Designing a minibinder for a cyanobacterial HEPN domain protein

A patch of hydrophobic side chains bordered by charges sets a binder two tasks: cover the greasy surface, and give the polar groups around it suitable partners. The site on this HEPN domain-containing protein from Cyanobacteriota is such a patch, with acidic residues on a helix and basic ones on the neighbouring strands. Every structure and outcome here is a computed estimate, plausible but never measured.

The target sequence is: MYSISKAALKEEVEKLAEKAFHQRLISGYGDGEFPNKYQIVYEGKPRHFSLEHARIFLEELMQW

The starting minibinder, 81 residues long, is: QQQQQEEEELLGPGSISPNLFRRIVREAERIGEGEEAERLLREAQRARRRGDYRELRRYREELIRILPDYADIFEMVFPVR

The predicted pose of the binder on its target:
Amino acid sequence: MYSISKAALKEEVEKLAEKAFHQRLISGYGDGEFPNKYQIVYEGKPRHFSLEHARIFLEELMQW
Amino acid sequence: QQQQQEEEELLGPGSISPNLFRRIVREAERIGEGEEAERLLREAQRARRRGDYRELRRYREELIRILPDYADIFEMVFPVR
């Protein structure tokens, strides 16, 4: 809980991103060039989030 | 009958999810702003549904002031034109 694995969070984010991509909610996703940032291409623009905020964003997109 | 309409507005299109709503309020509670964040979120959702971008921008600015680390989330879920 406290030492929540960064790898576990990233795995969750990648699963969500893949789903959102297949649902055509985003047009790109993956590790960006910036450490600790995850890239999501949404509405034609690359966006850079922490893993936690990428998870929040993707969950939000997919609950609509 | 009108009281049900308000609840449906909060849950319909243009609303943020209950999980995100709860997370934002919880983060704001850590700095003593939980009630204000809850009010701002409800008002922002209503403004978004009405297409009232002047009010939406105002509420979004208040939310960003309370939780600046969440600015990226607020800009994505409460877009203005």

At the start, binder Leu20, Tyr70 and Ile73 surround target Ile56, while binder Met76 lies against target Tyr42, Arg47 and Phe57. Binder Ser17 hydrogen bonds to target Glu60 and Gln63, and binder Asp72 to target His53. Each candidate is built from and compared with the reference, the best design so far, and its replacements are kept only if it does better.

The first candidate changes isoleucine 16 to histidine, aspartate 69 to glutamine and isoleucine 73 to asparagine. The predicted effect is strongly negative, and no reliable complex emerges. Loop residues 16 and 69 only graze the target in the reference, whereas Ile73, in the binder's fourth helix, rests on target His53 and Ile56. Burying a polar amide there is a plausible cost.

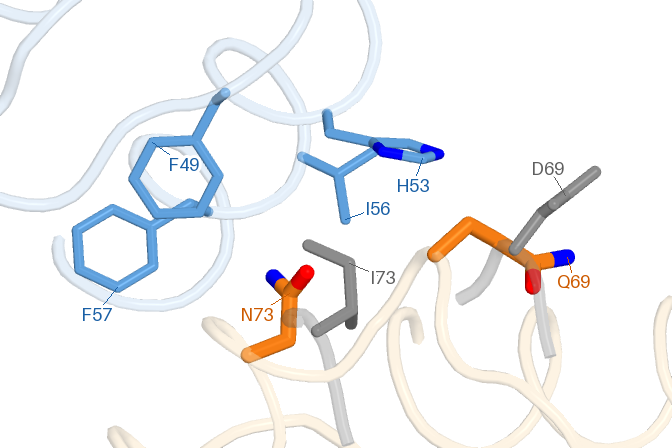
Binder isoleucine 73 to asparagine and aspartate 69 to glutamine, with old side chains gray, new ones orange, and target Phe49, His53, Ile56 and Phe57 blue. Throughout, dashed lines are the polar contacts of just the one model drawn; the text counts only contacts that most of the models share.

Changing leucine 20 to histidine, arginine 48 to leucine and methionine 76 to tryptophan is predicted to impair binding severely. The binder's placement becomes uncertain. Histidine in the first helix may be a poor substitute for leucine against target Ile56 and Glu60, and a rigid indole may not fit where the fourth helix's flexible methionine does.

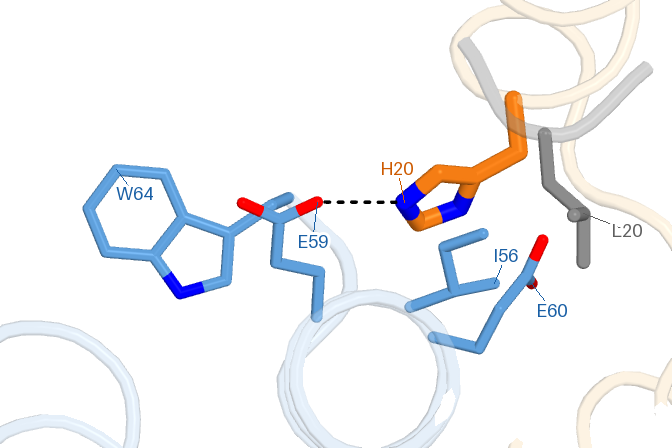
Binder leucine 20 to histidine, near target Ile56, Glu59, Glu60 and Trp64.

With serine 17 to leucine, tyrosine 70 to serine and methionine 76 to valine, the predicted effect is strongly negative. No convincing arrangement is found. One binder loop gives up a hydrogen-bonding hydroxyl, another loses its ring against target His53 and Ile56, and position 76 has less reach. Any of these could matter.

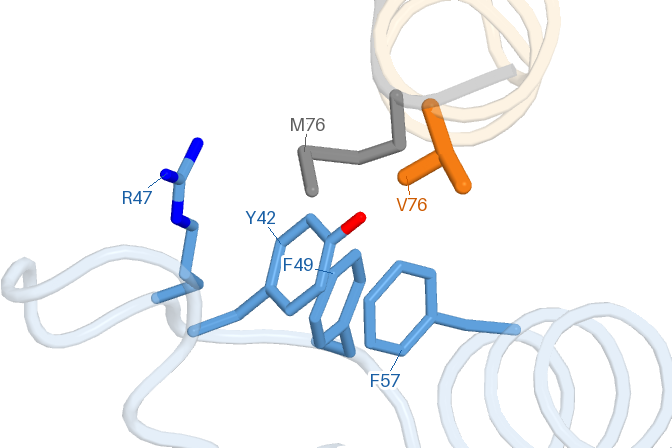
Binder methionine 76 to valine, overlaid on the reference pose, with target Tyr42, Arg47, Phe49 and Phe57.

Next come isoleucine 16 to lysine, aspartate 72 to methionine and isoleucine 73 to valine, which are predicted to impair binding greatly. Without a dependable complex, only the old contacts offer clues. Methionine cannot reproduce the aspartate's hydrogen bond from the fourth helix to target His53, and valine offers target Ile56 less surface.

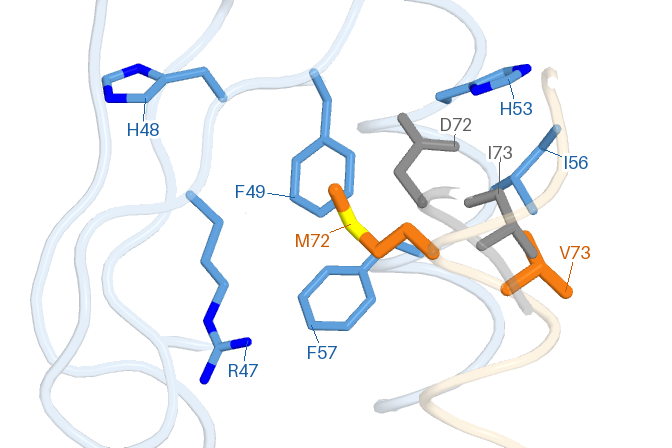
Binder aspartate 72 to methionine and isoleucine 73 to valine, overlaid on the reference pose near target Phe49, His53, Ile56 and Phe57.

Glycine 12 to tryptophan, isoleucine 16 to glutamate and aspartate 72 to isoleucine have a large negative predicted effect. The binder finds no clear position. Its residue 72 can no longer hydrogen bond through the side chain, and tryptophan may crowd a loop where glycine just brushes target Trp64.

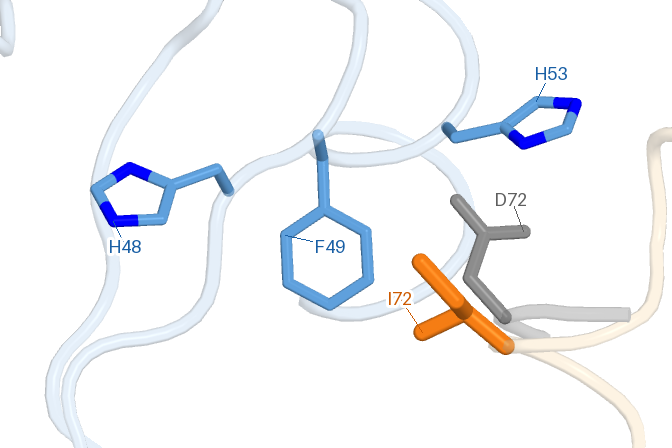
Binder aspartate 72 to isoleucine, overlaid on the reference pose, with target His48, Phe49 and His53.

Another candidate combines serine 17 to alanine, leucine 20 to isoleucine and aspartate 69 to glutamate. It is predicted to impair binding sharply, leaving no trustworthy pose. These replacements are chemically modest, so the binder may depend on details such as the serine hydroxyl or the leucine's shape beside target Glu60.

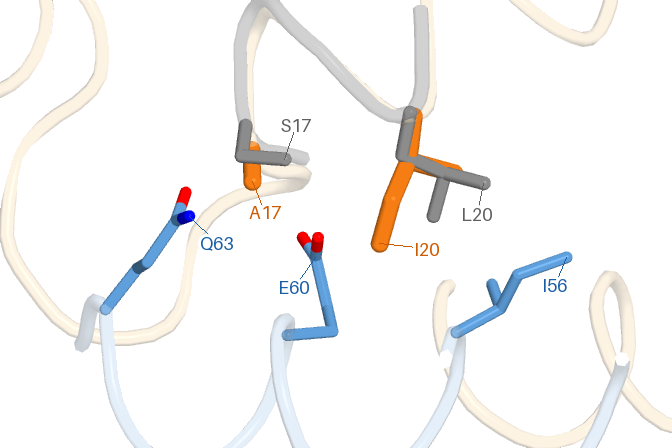
Binder leucine 20 to isoleucine and serine 17 to alanine, overlaid on the reference pose, with target Ile56, Glu60 and Gln63.

For asparagine 19 to lysine and tyrosine 70 to tryptophan, the predicted effect is positive, and this becomes the reference. Binder Trp70 covers target His53 and Ile56 as tyrosine does, and binder Ile73 now also reaches target Phe57. Lys19, in the first helix, has no consistent partner, so the larger ring is the likelier contributor, though it is not tested alone.

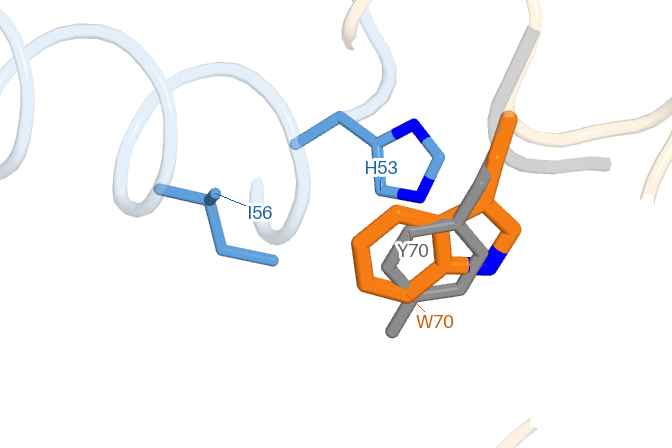
Binder tyrosine 70 to tryptophan, with target His53 and Ile56.

Serine 17 to tyrosine with tryptophan 70 to phenylalanine is predicted to impair binding heavily. No credible complex results. Tyrosine is probably too long to mimic serine's hydrogen bonding to target Glu60, while phenylalanine has less ring to lay over target His53 and Ile56.

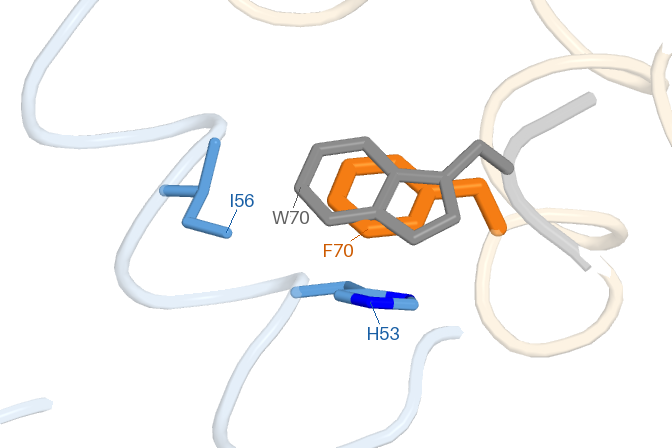
Binder tryptophan 70 to phenylalanine, with target His53 and Ile56.

Glutamine 5 to proline, serine 15 to asparagine and arginine 23 to glutamate are predicted to improve binding greatly, and all are carried forward. Loop residues Pro5 and Asn15 make no lasting target contact. In the first helix, Glu23 settles against target Ile56, which arginine only skims in the preceding reference. Binder Asp72 loses its hydrogen bond to target His53, but it and binder Glu75 gain salt bridges to target Arg47. That charge pairing, away from the replacements, may explain the gain.

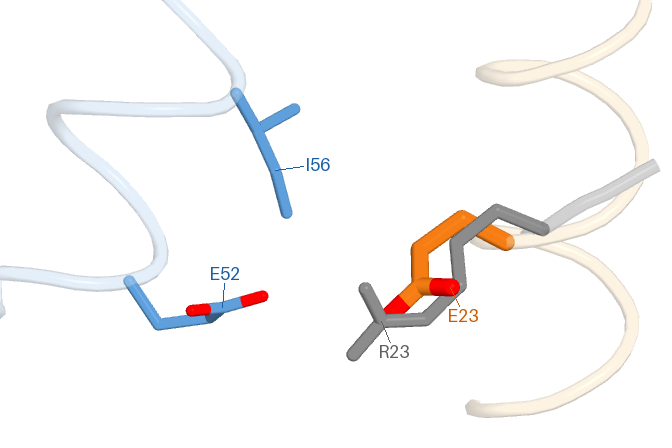
Binder arginine 23 to glutamate, with target Glu52 and Ile56.

Changing isoleucine 16 to asparagine and aspartate 72 to tyrosine gives a strongly negative predicted effect. The binder cannot be placed with confidence. Its Asp72 lies against target Phe49 and Arg47 in the reference, and a bulky, neutral tyrosine cannot keep the salt bridge to the arginine.

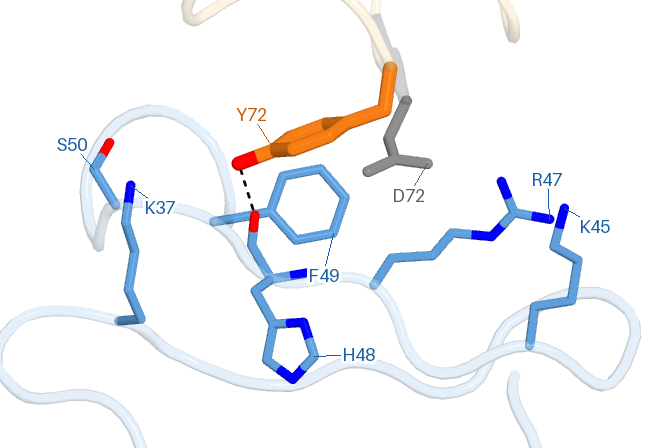
Binder aspartate 72 to tyrosine, among target residues including Lys45, Arg47 and Phe49.

The pair lysine 19 to isoleucine and aspartate 69 to asparagine is predicted to impair binding by a wide margin. In the current reference, binder Lys19 pairs with target Glu59, and binder Asp69 makes a backbone hydrogen bond to target His53. Both interactions disappear, the binder shifts, and its Asp72 parts from target Arg47. These polar links may help set the binder's orientation.

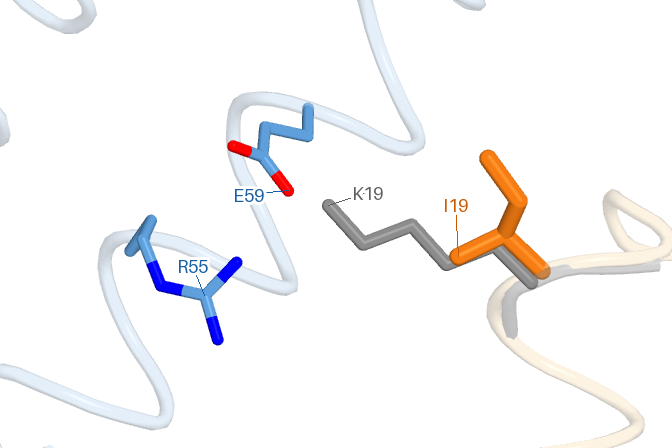
Binder lysine 19 to isoleucine, with target Arg55 and Glu59.

For lysine 19 to arginine, aspartate 69 to threonine and valine 77 to tyrosine, the predicted effect is strongly negative. Arginine keeps the salt bridge to target Glu59, and Tyr77 in the fourth helix meets target Phe57. However, the binder moves, losing the backbone hydrogen bonds from position 69 to target His53 and from Ser17 to target Glu60. The new contacts apparently do not compensate.

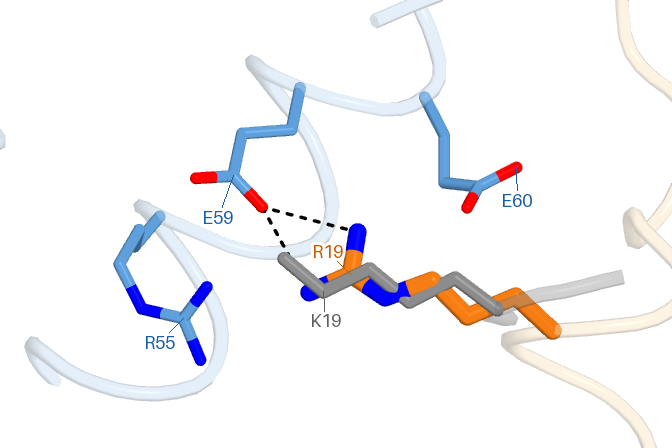
Binder lysine 19 to arginine, with target Arg55, Glu59 and Glu60.

Isoleucine 73 to methionine and glutamate 75 to aspartate, both in the fourth helix, are predicted to impair binding, though less drastically. Methionine keeps target Ile56 and Phe57 but lets go of His53. The shorter aspartate still pairs with target Arg47, yet sits near target Glu43, which may repel it.

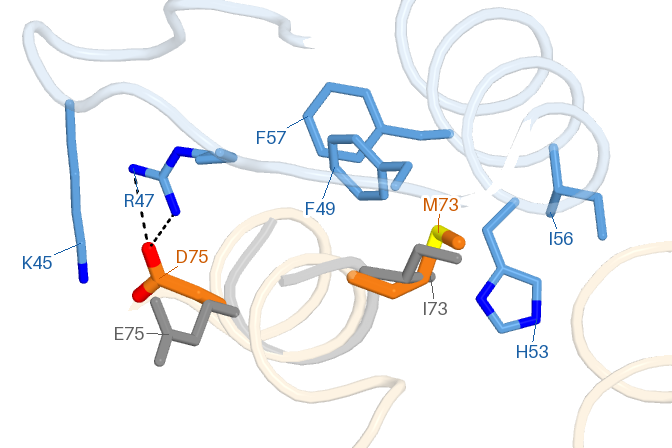
Binder isoleucine 73 to methionine and glutamate 75 to aspartate, near target Arg47, His53, Ile56 and Phe57.

A candidate with serine 17 to glycine, aspartate 69 to tryptophan and methionine 76 to alanine has a large negative predicted effect. Binder Met76 spans target Tyr42, Phe57, Glu60 and Leu61, whereas alanine, in a shifted pose, meets Phe49 and Phe57. Glycine keeps only the backbone bond to target Glu60, and Trp69 loses the one to target His53. Packing and hydrogen bonding both seem to suffer.

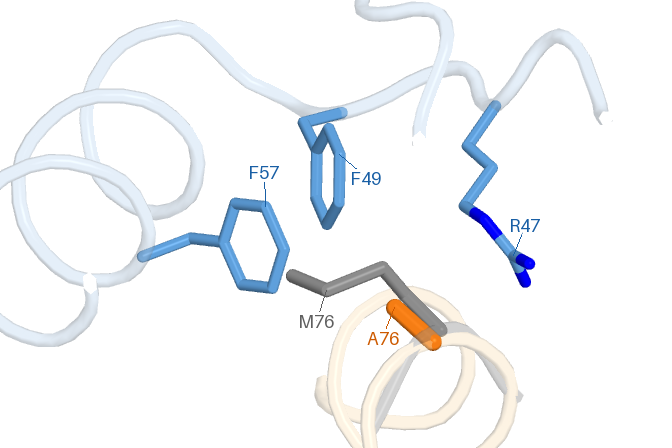
Binder methionine 76 to alanine, with the old binder overlaid on the new pose beside target Arg47, Phe49 and Phe57.

Leucine 11 to proline, isoleucine 16 to proline and arginine 48 to phenylalanine are predicted to improve binding, giving a new reference. The new prolines touch the target only lightly, and Phe48 in the second helix has no steady contact. Binder Pro13 and Met76 now lean on target Trp64, although binder Val77 leaves target Glu60. Proline restricts the backbone and may hold this loop in a useful shape.

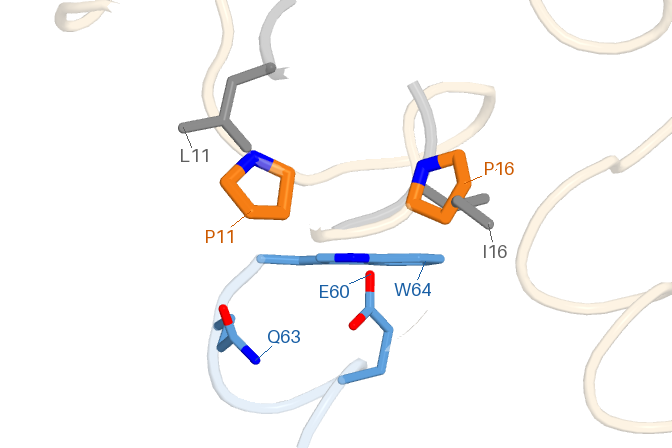
Binder leucine 11 to proline and isoleucine 16 to proline, with the old binder overlaid on the new pose beside target Glu60, Gln63 and Trp64.

With glycine 12 to leucine, lysine 19 to arginine and valine 77 to isoleucine, the predicted effect is strongly negative. Binder Arg19 still pairs with target Glu59 but comes near the positively charged target Arg55, while positions 12 and 77 remain marginal contacts. These small differences do not explain so large a drop.

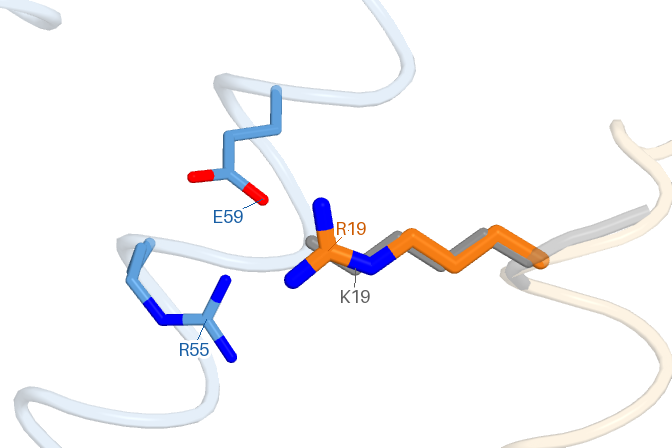
Binder lysine 19 to arginine, with target Arg55 and Glu59.

The best design overall carries Pro5, Pro11, Asn15, Pro16, Lys19, Glu23, Phe48 and Trp70. It has a confidently modelled interface and is predicted to bind far better than the start.

Its sequence is: QQQQPEEEELPGPGNPSPKLFREIVREAERIGEGEEAERLLREAQRAFRRGDYRELRRYREELIRILPDWADIFEMVFPVR

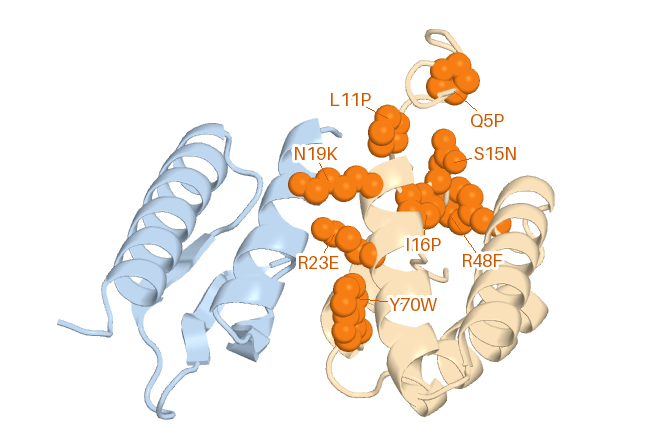
The final complex, with the target pale blue, the binder pale orange and side chains that differ from the start as orange spheres.

The predictions favor a hydrophobic centre on the binder: a large aromatic ring at 70 over target His53 and Ile56, isoleucine at 73 against Ile56 and Phe57, and a flexible methionine at 76 reaching Tyr42, Phe57, Leu61 and Trp64. Binder Pro13, Leu20 and Glu23 extend the packing over target Trp64, Glu60 and Ile56, respectively.

Around that centre, they favor matched polar groups: binder Asp72 and Glu75 for target Arg47, with Glu75 also reaching target Lys45, a small hydroxyl at 17 for target Glu60, lysine at 19 for target Glu59, and aspartate at 69 with its backbone bond to target His53. Prolines appear welcome at 11 and 16. The predictions argue against removing the charge at 72, shrinking 70 or 76, or assuming that a similar side chain is a safe substitute at the interface. Because every candidate changes several residues, each of these preferences remains an inference.